A minibinder against an HTH IS408-type domain

The starting design was a 78-residue helical minibinder that laid its first two helices against an HTH IS408-type domain-containing protein from Burkholderiaceae.

Target sequence: MRKIKEVLRLKLDARLSHEQIAAASDLSKGVVTKYVGLAAAAGLDWAAVQSLDDVTLQRCLLASPRSRASMYSPTLSSSITNCGARA

Starting design: PKFSADQVYVMERLFERLIRRLKARNPRPSKAEKRALMRRFKRFLKKNFGVDSEEEVRRIFRNRPELRRLLRRYRALQ

The two are predicted to dock like this:
């Protein structure tokens, strides 16, 4: 979804608040907070987000079934980062 | 300029969204509903951008072609 990258641009590049981003994005503040949190958990700064195509970014942030399935890991590794290394 | 390009973009996107949501909820909005929309937008400007005077609000609408266009749409909601 192209809105995810725009949300991250407004947060990471323009440094707007989640309320301001929600106002501009036709998304709830909760959804904005979720996307920003997922990017932070993945360790993505704006430069990293810029370099990813929209499909890869969306997959990483929305925990695509394929990304989850490829992590055979014990319970702890799901809390680290599930997309930065696979970009 | 007092506001960055991204701040102005947020103002535009919010105002446009408020207009669209009002029209979708009520295709013939009352004057009171239109005033409530503008009051909500002004409250957002105060809270998020420190815009607290009517003069500054008028300047924002006057100096931004995109916001002038949206203001015309707002007035046409009747």
């Amino acid at each position: 979804m192209r809105k995810i990258k725009e949300v991250l641009r407004l947060k990471l590049d323009a440094r707007l608040s989640h309320e301001q981003i929600a106002a501009a994005s036709d998304l709830s503040k909760g959804v904005v907070t979720k996307y920003v949190g997922l990017a932070a958990a993945a360790g993505l700064d704006w430069a990293a987000v810029q370099s990813l195509d929209d499909v890869t970014l969306q997959r990483c942030l929305l925990a695509s079934p394929r990304s989850r399935a490829s992590m055979y890991s014990p319970t702890l590794s799901s809390s680290i980062t599930n997309c930065g290394a696979r970009a | 300029p007092k506001f960055s390009a991204d701040q102005v973009y947020v103002m535009e996107r919010l105002f446009e969204r408020l207009i669209r949501r009002l029209k979708a909820r009520n295709p013939r909005p009352s004057k009171a509903e239109k005033r409530a929309l503008m009051r909500r937008f002004k409250r957002f400007l105060k809270k998020n951008f420190g815009v607290d005077s009517e003069e500054e609000v008028r300047r924002i609408f006057r100096n931004r072609p995109e916001l002038r266009r949206l203001l015309r749409r707002y007035r046409a909601l009747q």

Binder helix 1 ran from the target's E6, R9 and L10 across A23 and A24 to the loop residue D26, while helix 2 covered the target's E19 and Q20. The structures described here were all predicted, and every change in binding reflects a model's assessment of those interfaces, not a measurement. Each candidate was made from, and compared with, the best design so far, called the working design.

The first candidate carried Y9R/V10E. Binder Y9 had hydrogen-bonded to target E6 and packed against E6 and L10, while V10 rested on target Q20 and A24. Computed binding fell steeply, and no reliable pose emerged. Placing charges on a largely nonpolar patch was probably costly, though the two mutations could not be judged separately.

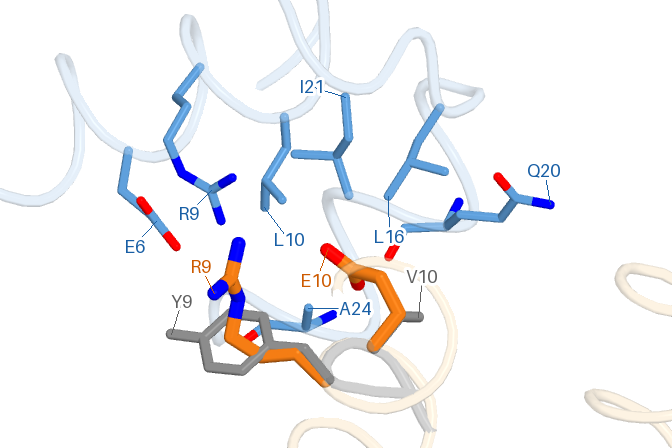
Y9R/V10E laid onto the earlier pose near target E6, L10, Q20 and A24, with old side chains gray, new ones orange and target residues blue. In every panel, a dashed line is a polar contact in that particular model; the discussion ignores those that don't recur across predictions.

K47F/F49Y altered helix 2, where K47 formed a salt bridge with target E19 and F49 lay against target Q20. This candidate scored far below the working design and could not be placed with confidence. Losing the charge pair, or burying a new hydroxyl at position 49, may have been responsible.

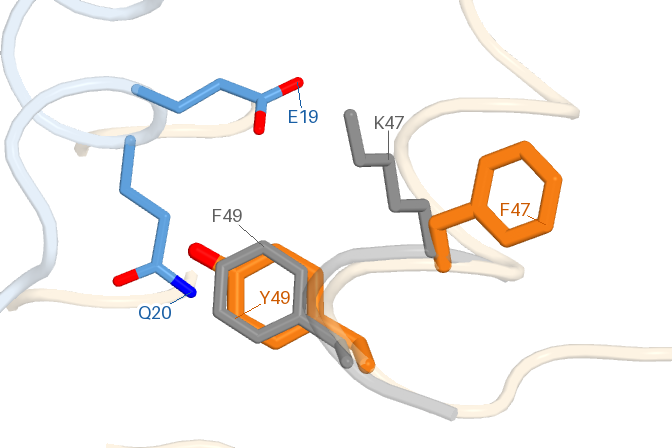
K47F/F49Y beside target E19 and Q20.

R58M/Y74L changed residues in helices 3 and 4, neither in steady contact with the target. It was predicted to bind more weakly. The new side chains also stayed clear of the interface, but binder K47 stopped packing on target E19 and binder D6 came near the like-charged target D13. Any effect was presumably indirect, through the binder's own fold.

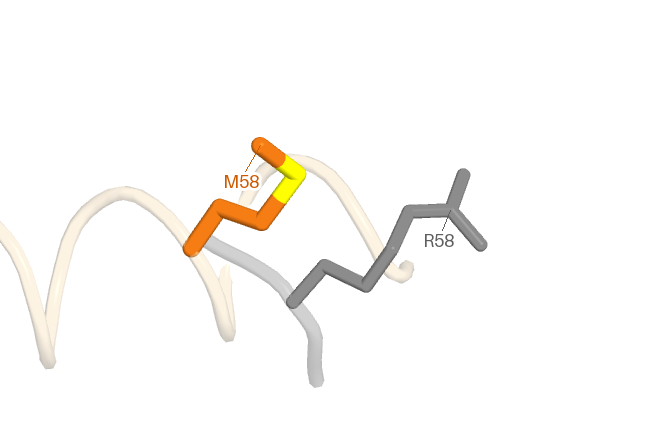
R58M, with no target residue close enough to draw.

In R13M/F44D, the residues replaced were R13, which lay on target A24, and F44, which covered target Q20 and A23. The result was much inferior by the score, with an uncertain binding mode. Aspartate offers little of a ring's packing surface and would bring negative charge near target E19, a plausible but unproven cause.

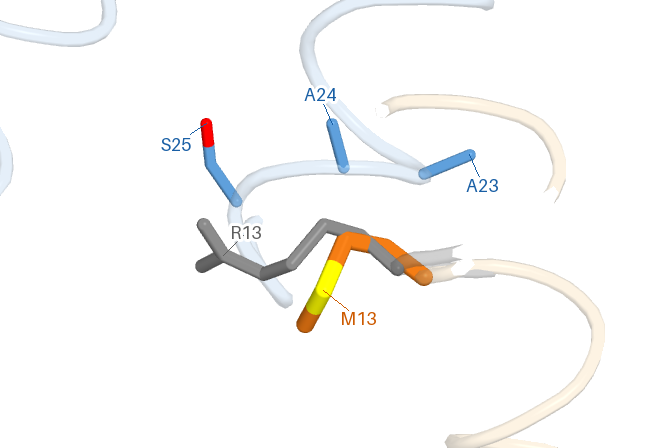
R13M near target A23, A24 and S25.

Y9T/F44H replaced the tyrosine on target E6 and L10 together with the phenylalanine on target Q20 and A23. Computed binding went down sharply, and the model found no convincing arrangement. Threonine has a shorter reach and histidine is more polar than phenylalanine, so both patches may have lost cover.

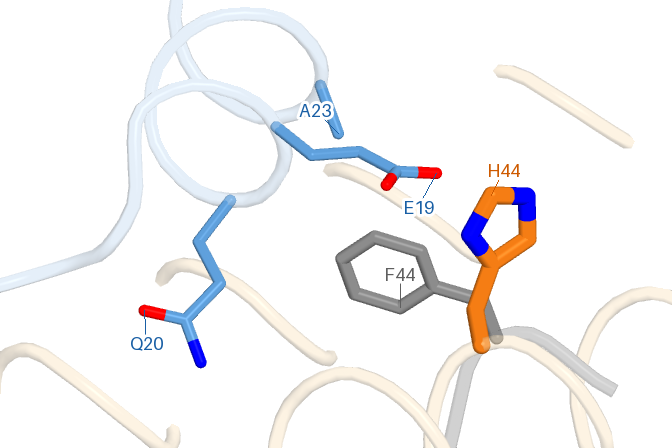
F44H near target E19, Q20 and A23.

Next came D6P/R17E. Binder D6 paired with target R9 and touched A14; binder R17 paired with target D26, packed on A23 and D26, and hydrogen-bonded to the backbone of A22. The candidate scored far lower and had no dependable pose. Proline could not keep the salt bridge to target R9, and glutamate would be expected to repel target D26.

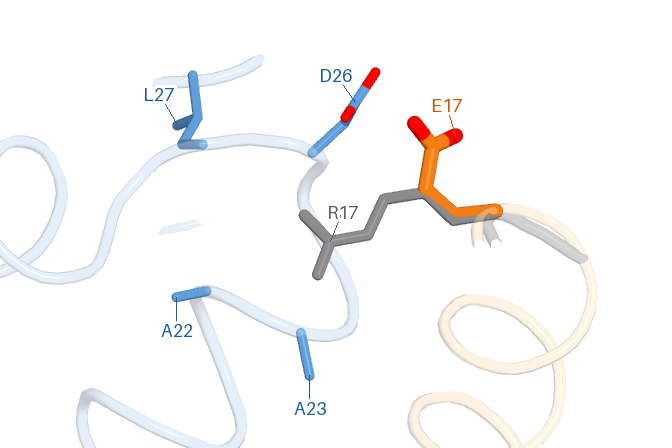
R17E laid onto the earlier pose near target A22, A23 and D26.

V10L/R17Q enlarged the valine on target Q20 and A24 and neutralized the arginine facing target D26. Predicted binding was much weaker. With no trustworthy structure to inspect, this pair alone could not show which mutation mattered.

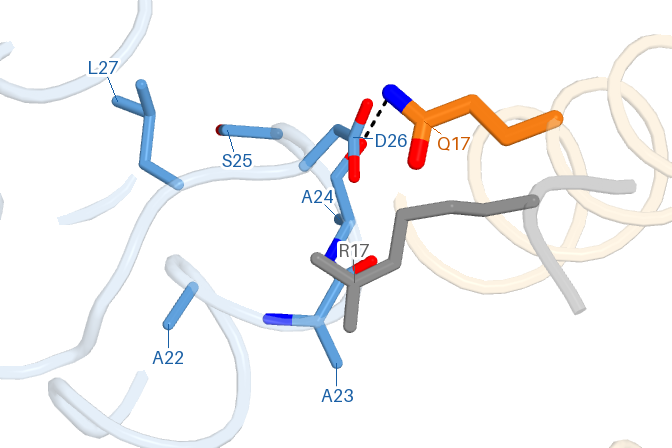
R17Q near target A22, A23, A24 and D26.

Y9S/R13V shortened two helix 1 side chains, those contacting target E6 and L10 and target A24, respectively. It fell far below the working design in score, again without a settled pose. Serine would probably leave target L10 uncovered, and valine is less suited to a helix than arginine.

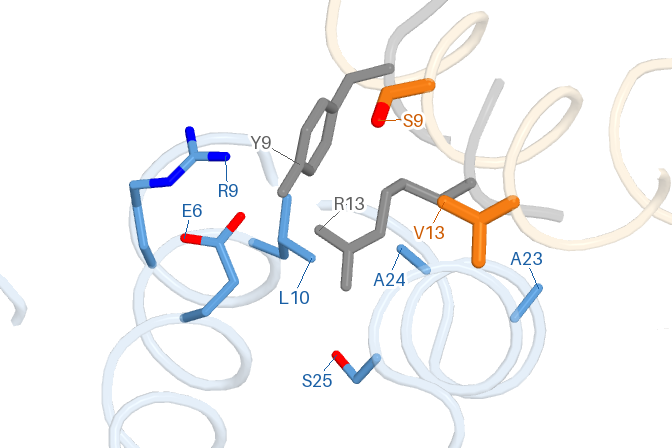
Y9S/R13V near target E6, L10 and A24.

R17V, made alone, exchanged the arginine that reached target A22, A23 and D26 for a short branched residue. Computed binding went up, and this became the working design. V17 simply packed against target D26, so the arginine's salt bridge and backbone hydrogen bond were dispensable. A compact side chain may have fitted more easily here, with binder R21 still available to pair with the aspartate.

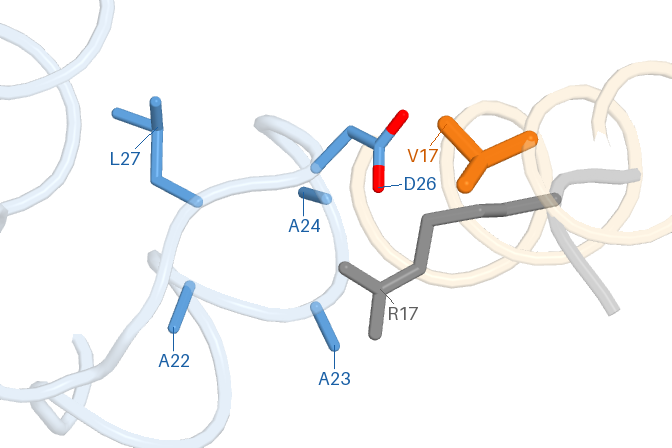
R17V near target A23, A24 and D26.

N48E/R58M combined a change at N48, which packed on and hydrogen-bonded to target Q20, with another try at the distant position 58. The candidate was superior by the score, and both mutations were carried forward. E48 held target Q20 through an additional hydrogen bond involving the backbone, although binder K47 lost its contacts with target E19. M58 made no steady contact, and the gain could not be assigned to either mutation.

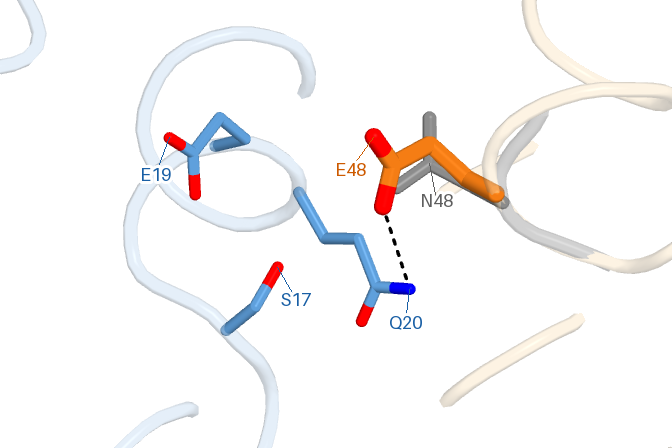
N48E near target S17, E19 and Q20.

L14Y/R21H replaced the leucine on target A23 and the arginine paired with target D26. It was predicted to bind more tightly and became the working design. Y14 still packed on target A23, H21 hydrogen-bonded to target D26, and binder R20 took over the salt bridge. The richer polar network around the aspartate may have helped, as may the broader ring over the alanine.

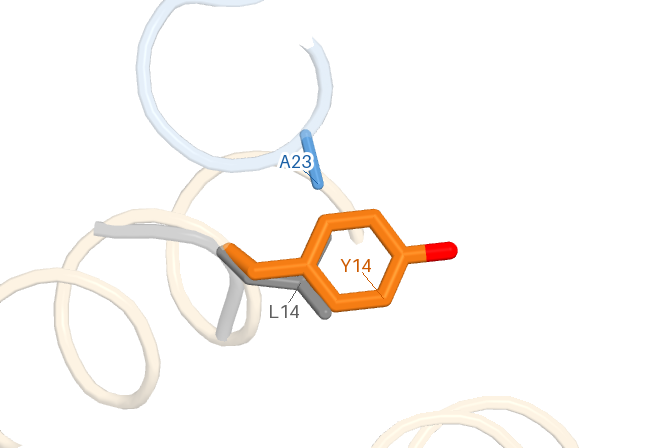
L14Y beside target A23.

E48N restored the original residue at a position where glutamate gripped target Q20 but sat close to the like-charged E19. Computed binding was essentially unchanged, and the working design kept E48. N48 retained the backbone hydrogen bond with target Q20 and formed one to E19, while binder K47 regained its salt bridge. The two arrangements seemed to balance, hinting that R58M had contributed to the earlier gain, though no contact explained how.

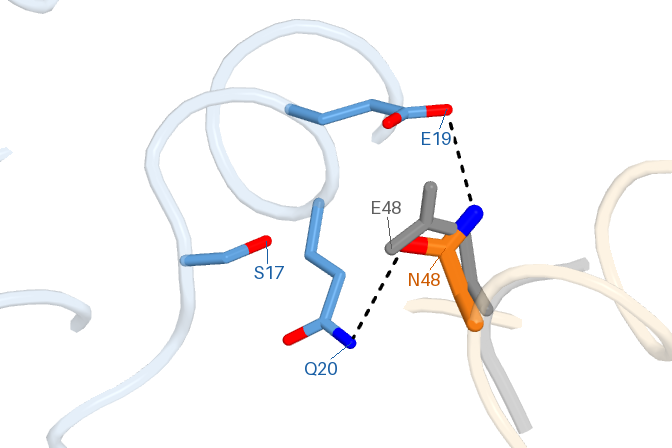
E48N near target S17, E19 and Q20.

R13L/F44Y changed the residues lying on target A24 and A23, respectively. It scored about level with the working design and was not adopted. L13 kept the A24 contact, and Y44 packed on target Q20 and A23 and hydrogen-bonded to the Q20 backbone. Meanwhile binder Y9 lost its packing on target E6 and L10, and binder V10 traded target Q20 for L10. Gains and losses may have cancelled, but arginine at position 13 was evidently not essential.

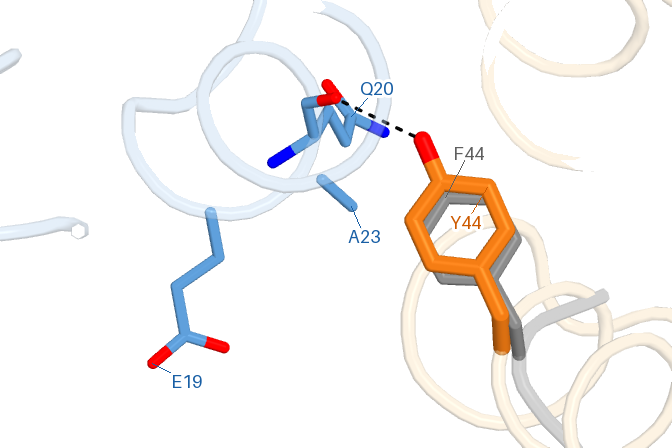
F44Y near target E19, Q20 and A23.

V10S/R13P altered the valine on target Q20 and A24 and the arginine on target A24. Computed binding dropped heavily, leaving no credible pose. Proline lacks the backbone amide hydrogen that a helix needs, and serine offers little nonpolar surface; either could have undone the fit.

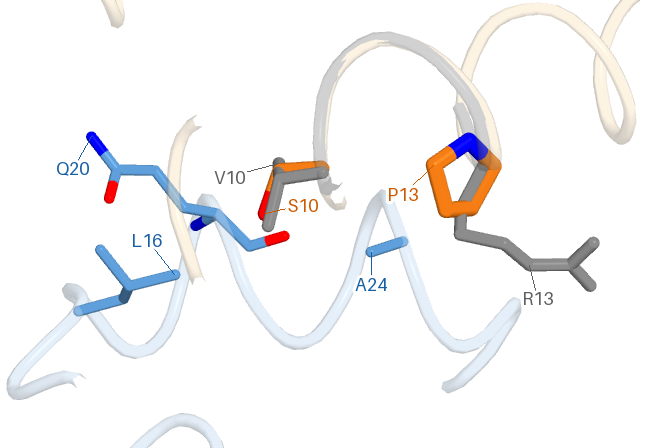
V10S/R13P laid onto the earlier pose near target L16, Q20 and A24.

Y14M/R20A removed the ring on target A23 and the arginine now paired with target D26. The candidate was far inferior by the score. M14 still touched target A23, and binder R13 gained a hydrogen bond to the target A24 backbone, but A20 made no steady contact. Leaving D26 without a salt bridge was a likely cost, although the lost ring may also have counted.

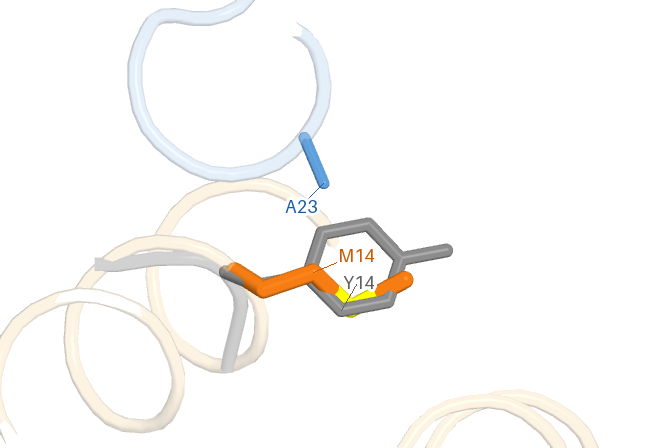
Y14M beside target A23.

Y14W/F44L changed both aromatic residues that packed on target A23. It was predicted to bind much more weakly. W14 spread over target Q20, A23 and A24 and hydrogen-bonded to the Q20 backbone, and binder V10 reached target L10, but L44 lost steady contact. The added contacts perhaps could not replace the ring at position 44, or tryptophan may itself have crowded the site.

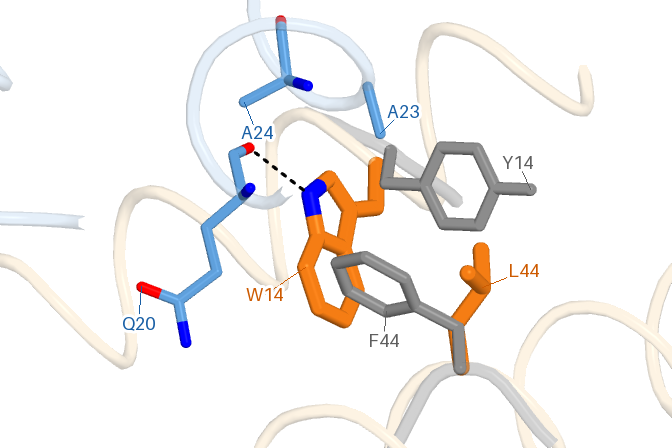
Y14W/F44L near target Q20, A23 and A24.

Y9W/R13A enlarged the ring on target E6 and L10 and trimmed the side chain on target A24. It scored below the working design. W9 packed on target L10 and A24 but no longer engaged E6, while A13 still touched target A24 and binder E48 gained a hydrogen bond to target S17. The missing tyrosine hydrogen bond was a reasonable suspect, though the alanine could have shared the blame.

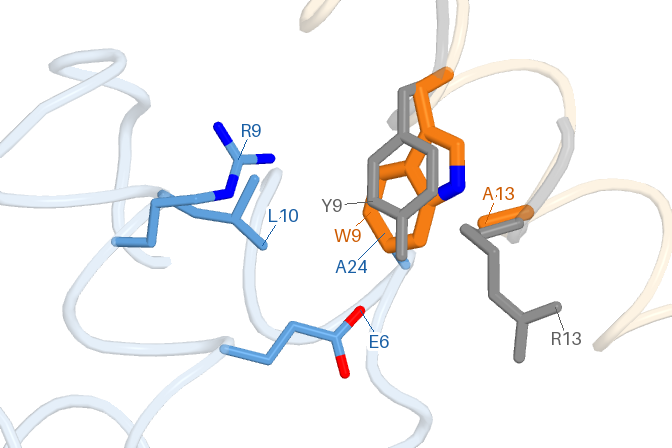
Y9W/R13A near target E6, L10 and A24.

V10L, on its own, added one carbon to the side chain resting on target Q20 and A24. Computed binding went down by a wide margin. L10 of the binder kept those contacts and reached target L16, but binder E48 lost a hydrogen bond to target Q20. The larger residue probably overfilled a snug site and disturbed the glutamine. This mutation might therefore have sufficed to explain the V10L/R17Q result.

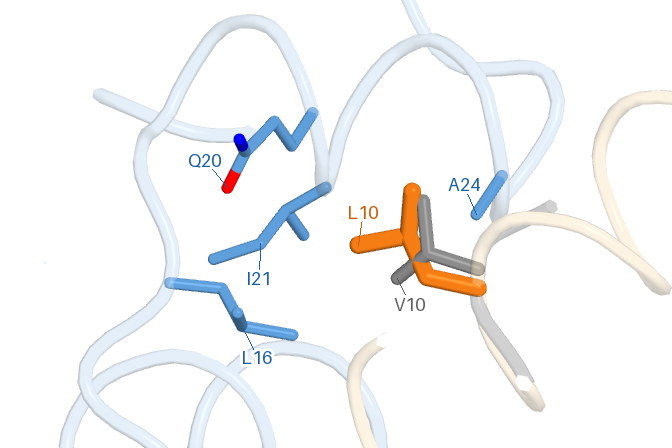
V10L near target L16, Q20, I21 and A24.

The best design overall was the one reached with L14Y/R21H, which also carried R17V, N48E and R58M. It scored far above the starting design, and its interface was predicted with confidence.

Final design: PKFSADQVYVMERYFEVLIRHLKARNPRPSKAEKRALMRRFKRFLKKEFGVDSEEEVMRIFRNRPELRRLLRRYRALQ

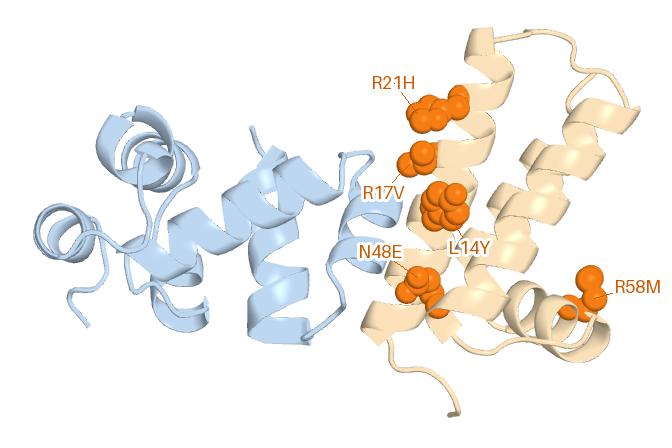
The final complex, with the target pale blue, the binder pale orange and side chains that differ from the start as orange spheres.

For this target, the predictions favor close nonpolar packing over its Q20, A23 and A24, with polar partners at either end. On the binder, they favor valine at position 10, tyrosine at 9 to cover target L10 and bond to E6, and rings at 14 and 44 over target A23, with phenylalanine or tyrosine apparently acceptable at 44. Target D26 was best served by a compact valine at binder position 17, with R20 and H21 supplying charge and a hydrogen bond. Binder position 48 could hold target Q20 with either glutamate or asparagine, and position 13 tolerated leucine alongside F44Y. Binder D6, paired with target R9, and F49, against target Q20, remained throughout, but were never tested alone.

The clearest thing to avoid is extra bulk at binder position 10. Paired mutations also argue, less directly, against charge in the nonpolar center, small residues at 9 or 44, proline in helix 1, and stripping target D26 of its positive partner. Additional contacts did not by themselves bring tighter predicted binding.